Substitutions in a minibinder against a bacterial four helix bundle protein

The target is a four helix bundle protein from bacteria.

Target sequence: MQKFDLEDRTTEFAKRVIRLCKAVPKNSMNNRLIGQVVGSAGSVGANYREANDSLGKKDFVHRLKISRKESKEAIHWLELIAEANPELKTRMNDLFNEAKELRNILSAIIKKVEK

Starting binder sequence: DLKQDLKKGINFYVDIIKSDKYTLEEKRKAYIRLIKAIWILEALAEEKDMEFIKKVKKQLPALKKEVQ

Backbone model:
């Protein structure tokens, strides 16, 4: 299938999160945060793809709401990684902005389609 | 640009549905994706996008017949 919507963009977001996590120092606190953010970031795209394959408007909205929930969780974990690793904070700015943009795009779609 | 990518995707799905090169199952899948792409584009649309959306939506009844 050609790359015409958010499928590849959400996958790229998760890949960027993985690349960030490779740069995070390894300790027990950071290892826990890494696990959480990788899970959330991966789930954004997984649920978006399920929404695209849904057969009805209600299922589409339901899956998008889950994708949005996962984007919000990813933002939360990124904030905690930045707190625990202040030296990475500047490098994380573009990733924060992308997570928030994905959340906002998903919110706009949900709002429009629910009407 | 997401809106331009969506428009390209919509045109691509329409072409699949109209073509005699694809199976009914493939056309049905393209139709599902077409509807989602239209919904997403409508959510993000500005005034300049509305002519494109109107033209595509005018084709939907014929396209739906192709996948039934």
């Amino acid at each position: 299938m050609q790359k015409f919507d958010l499928e590849d963009r959400t996958t790229e977001f998760a890949k960027r999160v993985i690349r960030l996590c490779k740069a995070v120092p390894k300790n027990s606190m950071n290892n826990r945060l890494i696990g959480q953010v990788v899970g959330s970031a991966g789930s954004v795209g997984a649920n978006y793809r399920e929404a695209n394959d849904s057969l009805g408007k209600k299922d589409f909205v339901h899956r998008l709401k889950i994708s949005r929930k996962e984007s919000k969780e990813a933002i939360h974990w990124l904030e905690l990684i930045a707190e625990a690793n202040p030296e990475l904070k500047t490098r994380m700015n573009d990733l924060f902005n992308e997570a928030k943009e994905l959340r906002n795009i998903l919110s706009a779609i949900i709002k429009k389609v629910e009407k | 640009d997401l809106k331009q990518d969506l428009k390209k995707g919509i045109n691509f799905y329409v072409d699949i549905i109209k073509s005699d090169k694809y199976t009914l199952e493939e056309k049905r899948k393209a139709y599902i994706r077409l509807i989602k792409a239209i919904w997403i584009l409508e959510a993000l649309a500005e005034e300049k996008d509305m002519e494109f959306i109107k033209k595509v939506k005018k084709q939907l009844p014929a396209l739906k017949k192709e996948v039934q």

All structures and binding effects described here are computed, and none has been measured.

The first mutant combines D5F, F12N and A43W, and is a much poorer predicted binder than the starting design. In the starting binder, D5 and F12 of helix 1 both lie against target F4, with F12 also touching target Q2, while A43 of helix 2 rests on target I109 and K112. The mutant has no reliable pose, so its new contacts are unknown. Tryptophan may be too bulky for the alanine site, and asparagine removes an aromatic partner for F4, but these effects cannot be separated.

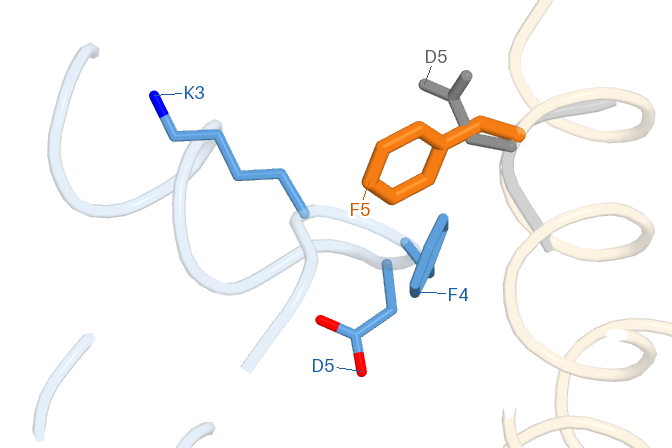
D5F near target K3, F4 and D5, with the mutant laid onto the parent's pose and the old side chain in gray, the new one in orange and target residues in blue. Dashes in these pictures mark polar contacts in a single prediction; the description keeps to bonds found in a majority of the models.

For D5N with R33Y and A43V, the predicted effect is negative. In the parent, still the starting design, binder R33 on helix 2 forms salt bridges with target E7 and D53 and packs against N52. Tyrosine cannot supply that positive charge. Valine adds a branch where binder A43 meets target I109 and K112, and asparagine removes the charge beside target F4. No dependable pose emerges to show which change matters.

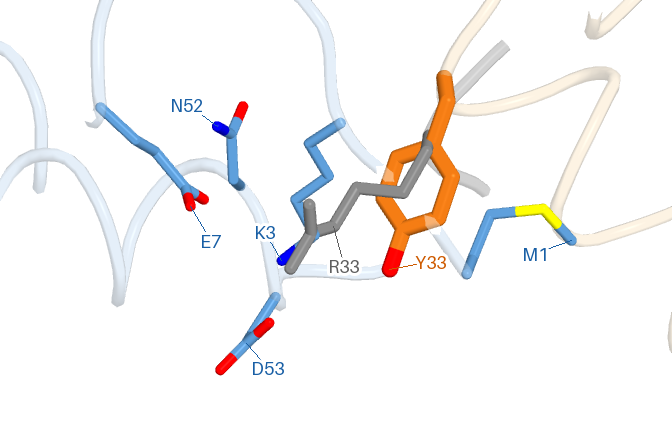
R33Y with target M1, K3, E7, N52 and D53.

K8L alone gives a poorer predicted binder. The parent's K8, on helix 1, packs against target F4, whereas leucine makes no lasting contact with the target. Binder I40 also loses its contact with target F60. The long hydrocarbon stem of lysine probably reaches the F4 ring in a way that the shorter, branched leucine cannot.

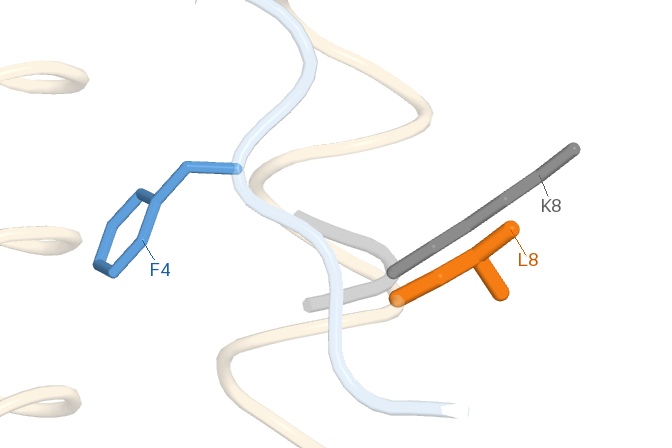
K8L beside target F4.

Together, D5R, I32R and I40T have a positive predicted effect. Binder R5 keeps the packing on target F4 and adds a hydrogen bond to the backbone of target K3. On helix 2, R32 lies against target L55 as isoleucine did, and the smaller T40 retains target I109 but gives up F60. Elsewhere, binder A43 gains target A108 and binder F12 loses target Q2. The new hydrogen bond and a closer seating of helix 2 are both plausible contributors, though no substitution is tested alone. This mutant becomes the parent.

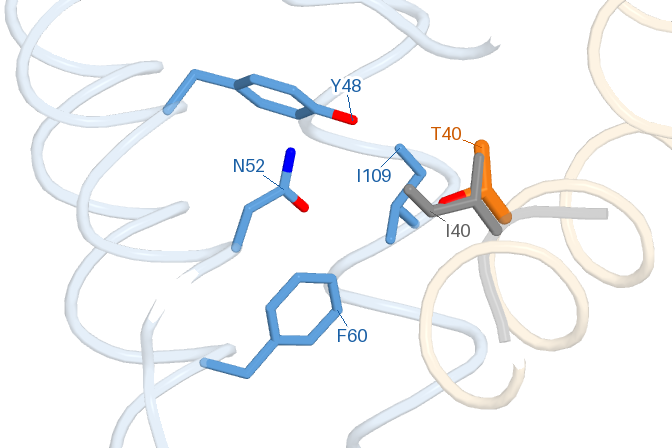
I40T with target Y48, N52, F60 and I109.

The mutant carrying F12Q, E42Y and A43P is a far poorer predicted binder. In the parent, F12 packs on target F4, E42 on target K112, and A43 on target A108, I109 and K112. The mutant adopts a different pose, in which Q12 has no steady partner, Y42 meets target I18, and P43 meets target I34 and V38. Proline tends to disrupt a helix, and the other substitutions remove an aromatic ring near F4 and a negative charge near K112. Any of these could disfavor the original site.

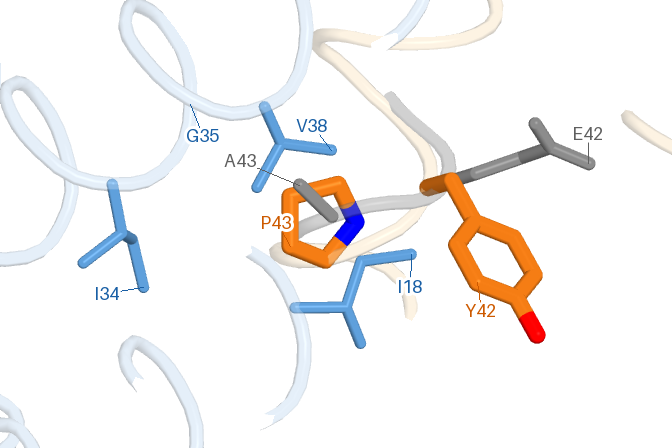
A43P and E42Y with target I18, I34, G35 and V38, with the parent laid onto the mutant's pose.

Combining L2M, L6I and K36Q leaves predicted binding essentially unchanged, and the parent is retained. On helix 1, M2 trades the leucine's contact with target D5 for one with target I105, keeping target L6. Binder I6 leaves target D5 and only grazes F4. On helix 2, K36 donates hydrogen bonds to the backbone of target N52 and S54 and packs on N52 and F60, while Q36 keeps only F60. Binder R33 now packs against target N52 and bonds to its backbone, which may make up for the loss.

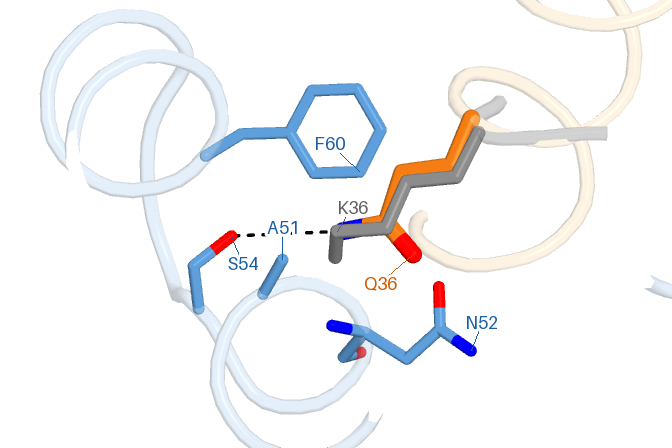
K36Q with target A51, N52, S54 and F60.

The predicted effect of L2R, L6I and W39Y together is strongly negative. The parent's W39, on helix 2, covers target K57, F60 and V113, a surface that the smaller tyrosine ring may fill less well. Arginine puts a charge where binder L2 packs against target D5 and L6. The mutant cannot be placed with confidence. L6I also appears in the preceding neutral mutant, so suspicion falls more on the other substitutions, without distinguishing between them.

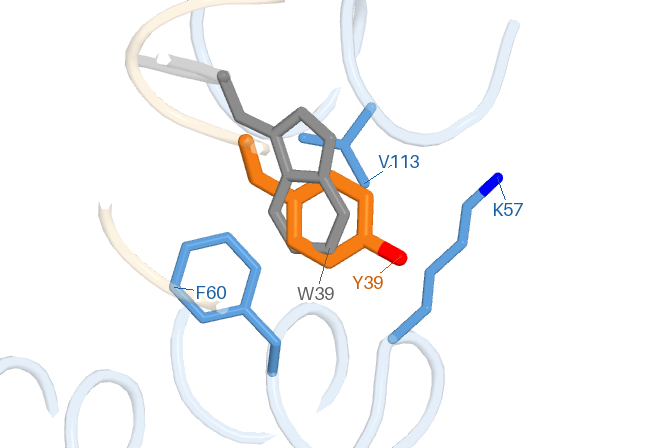
W39Y with target K57, F60 and V113.

R5W, F12L and E42M also yield a much poorer predicted binder. Both R5 and F12 of the parent pack on target F4, and R5 bonds to the backbone of target K3, a reach that rigid tryptophan is unlikely to reproduce. Methionine removes the negative charge that binder E42 places beside target K112. Without a trustworthy pose, the loss cannot be assigned to any one position.

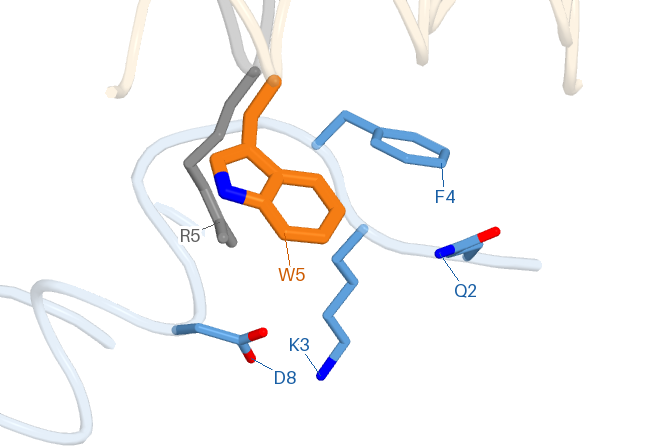
R5W with target Q2, K3, F4 and D8.

With L6F, R33E and L44A, the predicted effect is large and negative. Binder R33 pairs with target E7 and D53, so glutamate there would be expected to replace attraction with repulsion. Phenylalanine also enlarges binder L6 where it meets target D5, and alanine shortens binder L44, which lightly touches target I105. Charge reversal is the most obvious explanation, but it is not isolated and the mutant's pose is unresolved.

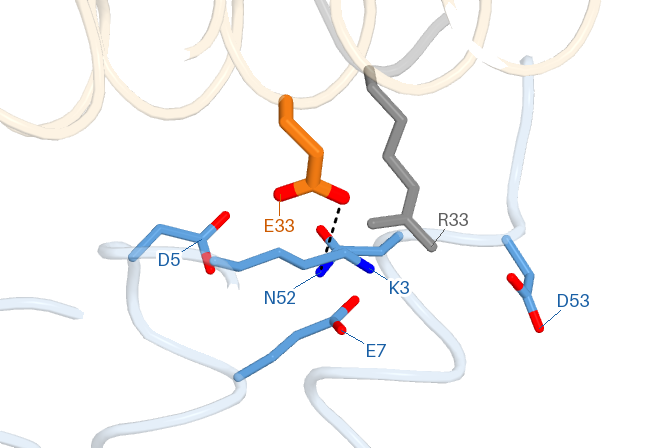
R33E with target K3, D5, E7, N52 and D53.

On its own, F12L makes a poorer predicted binder. Leucine still packs on target F4 and even adds target Q2, so the contacts do not explain the result. An aromatic ring may simply fit against F4 better than an aliphatic side chain does. That reading is consistent with the earlier mutants containing F12N, F12Q or F12L, although each carries other changes.

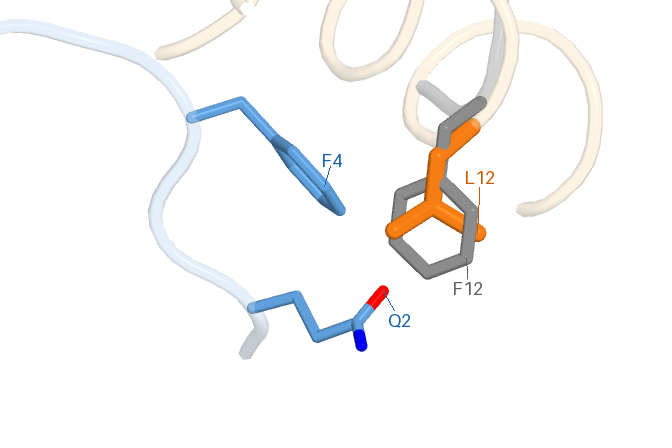
F12L with target Q2 and F4.

G9W has a negative predicted effect. The parent's G9, on helix 1, only brushes target F4, while tryptophan packs against target K3, F4 and D5. The pose shifts, however, and binder K8 and F12 both lose F4. Glycine appears to leave room for the target's ring to settle between these neighbors, and a large side chain gains contacts at their expense.

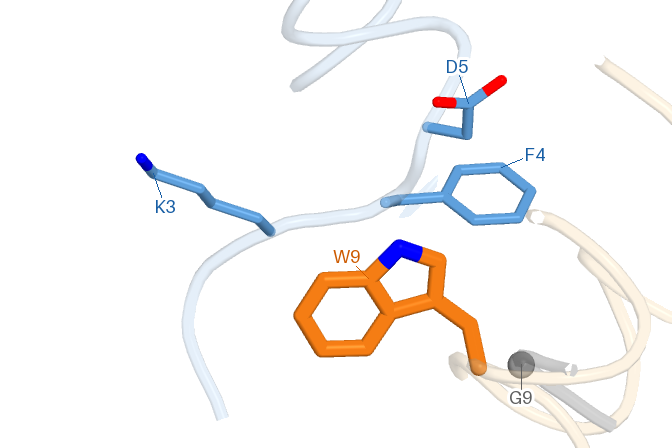
G9W with target K3, F4 and D5.

R32Q produces a far better predicted binder. Binder R32 packs against target L55, whereas glutamine makes only glancing contact with S54 and L55 in the same target loop. The adjacent binder R33 regains its packing on target N52. These modest changes do not fully account for so large an effect. One possibility is that a shorter, neutral side chain eases crowding or charge repulsion next to R33. The mutant becomes the parent, carrying R5, Q32 and T40.

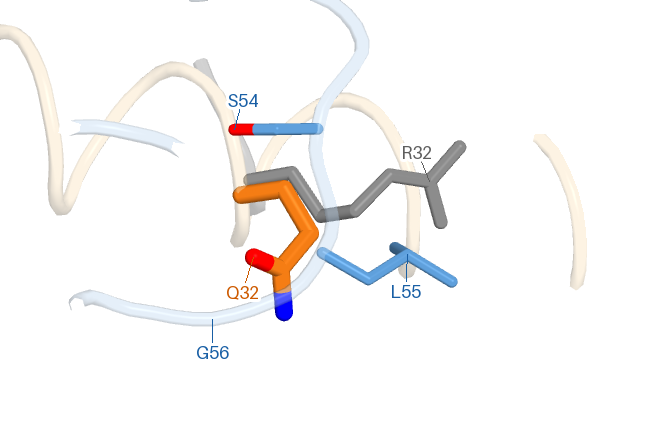
R32Q with target S54, L55 and G56.

For L2F alone, the predicted effect is negative. In this parent, binder L2 touches target D5, L6 and I105. Phenylalanine keeps D5 and L6 but loses I105, and binder R5 no longer packs on target F4. The flat ring may fit this site less closely than leucine and slightly displace the start of helix 1.

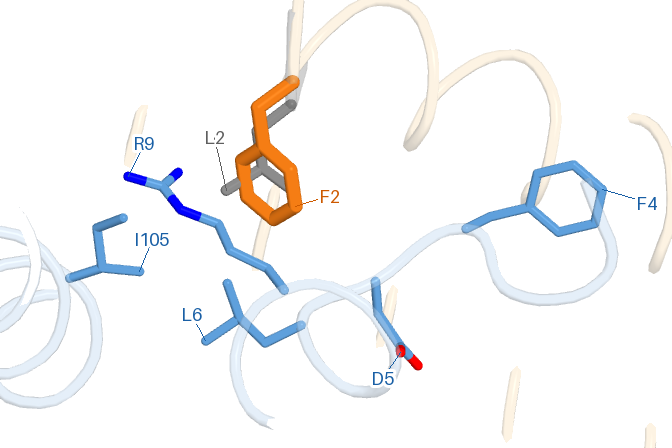
L2F with target F4, D5, L6, R9 and I105.

L2F combined with A37L and E46D gives a better predicted binder. Binder F2 again touches target D5 and L6 without I105. The parent's A37 makes no steady contact, but leucine extends from helix 2 to pack on target F4 and D5. Binder position 46, in a loop, has no stable target contact as either glutamate or aspartate. Since L2F alone is unfavorable in the same parent, the gain appears to need at least one of the other substitutions. A37L is the likelier source because it adds nonpolar packing around F4, though it is not tested separately. All three substitutions pass into the new parent.

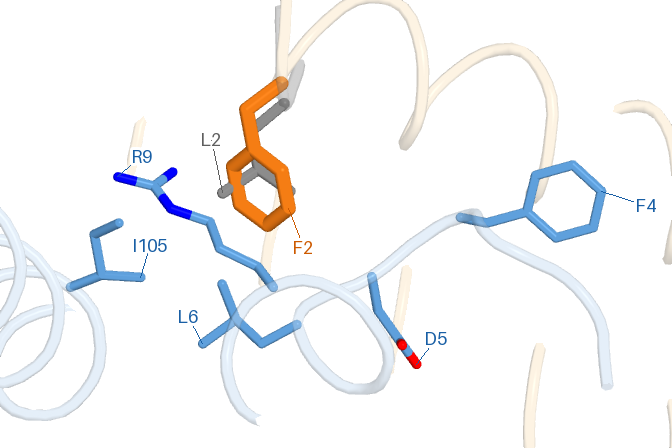
L2F in the mutant that also carries A37L and E46D, with target F4, D5, L6, R9 and I105.

The single substitution K36S has a strongly negative predicted effect. The parent's K36 packs on target N52 and F60 and hydrogen bonds to the backbone of N52 and S54, and with serine no reliable pose remains. Serine is probably too short to reach these partners. The earlier mutant containing K36Q keeps F60 and is neutral despite losing these hydrogen bonds, which suggests that side chain length matters here as well as polarity.

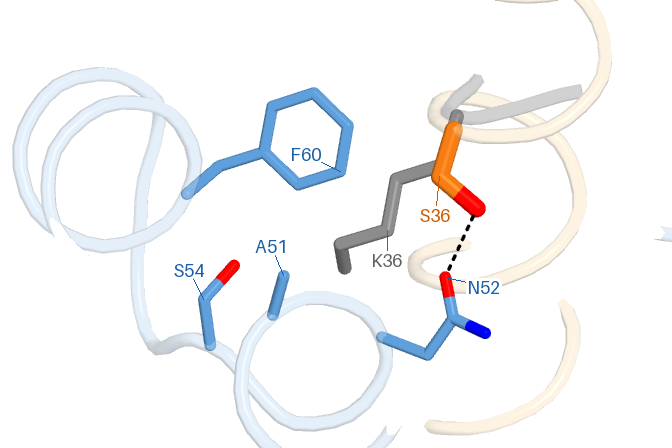
K36S with target A51, N52, S54 and F60.

The mutant with F2Y, L6I and K36W is a much poorer predicted binder, again with no confident placement. Tyrosine adds a hydroxyl where binder F2 meets target D5 and L6, and isoleucine changes the branching where binder L6 meets target D5. Tryptophan replaces the slender, flexible K36 with a rigid ring that may not fit between target N52, S54 and F60. The individual contributions remain unknown.

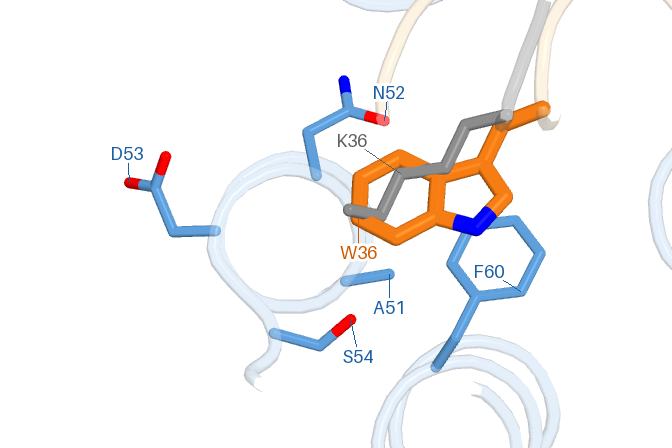
K36W with target A51, N52, D53, S54 and F60.

The best design overall carries L2F, D5R, I32Q, A37L, I40T and E46D. It is a far better predicted binder than the starting design, and its interface is modelled with confidence.

Final binder sequence: DFKQRLKKGINFYVDIIKSDKYTLEEKRKAYQRLIKLIWTLEALADEKDMEFIKKVKKQLPALKKEVQ

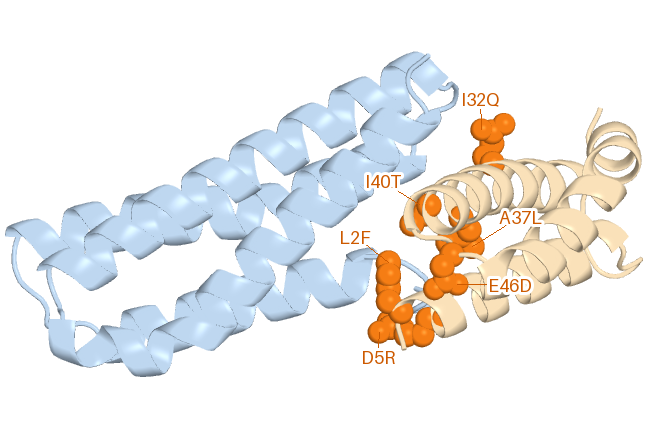
The final complex, with the target in pale blue, the binder in pale orange and the side chains that differ from the start as orange spheres.

The predictions favor a binder that surrounds target F4, using a long side chain at binder position 8, an aromatic ring at 12 and probably leucine at 37, with glycine at 9 leaving room. Nonpolar residues at binder positions 2 and 6 cover target D5, and position 2 also reaches target L6. In the middle of the interface, the favored design has binder R33 paired with target E7, and the long, flexible K36 packed on target F60 and bonded to the backbone of N52 and S54. Glutamine is strongly preferred to arginine at binder position 32.

Further along helix 2, on evidence from combined substitutions, the predictions favor keeping the broad ring of W39 over target K57, F60 and V113, the compact T40 and A43 against target I109, E42 in a salt bridge with target K112, and L44 on target I105. They most clearly disfavor leucine at binder position 8 or 12, tryptophan at 9 and serine at 36. Less directly, they argue against removing or reversing the charge at 33, placing a bulky ring at 36, or putting a larger residue or proline at 43.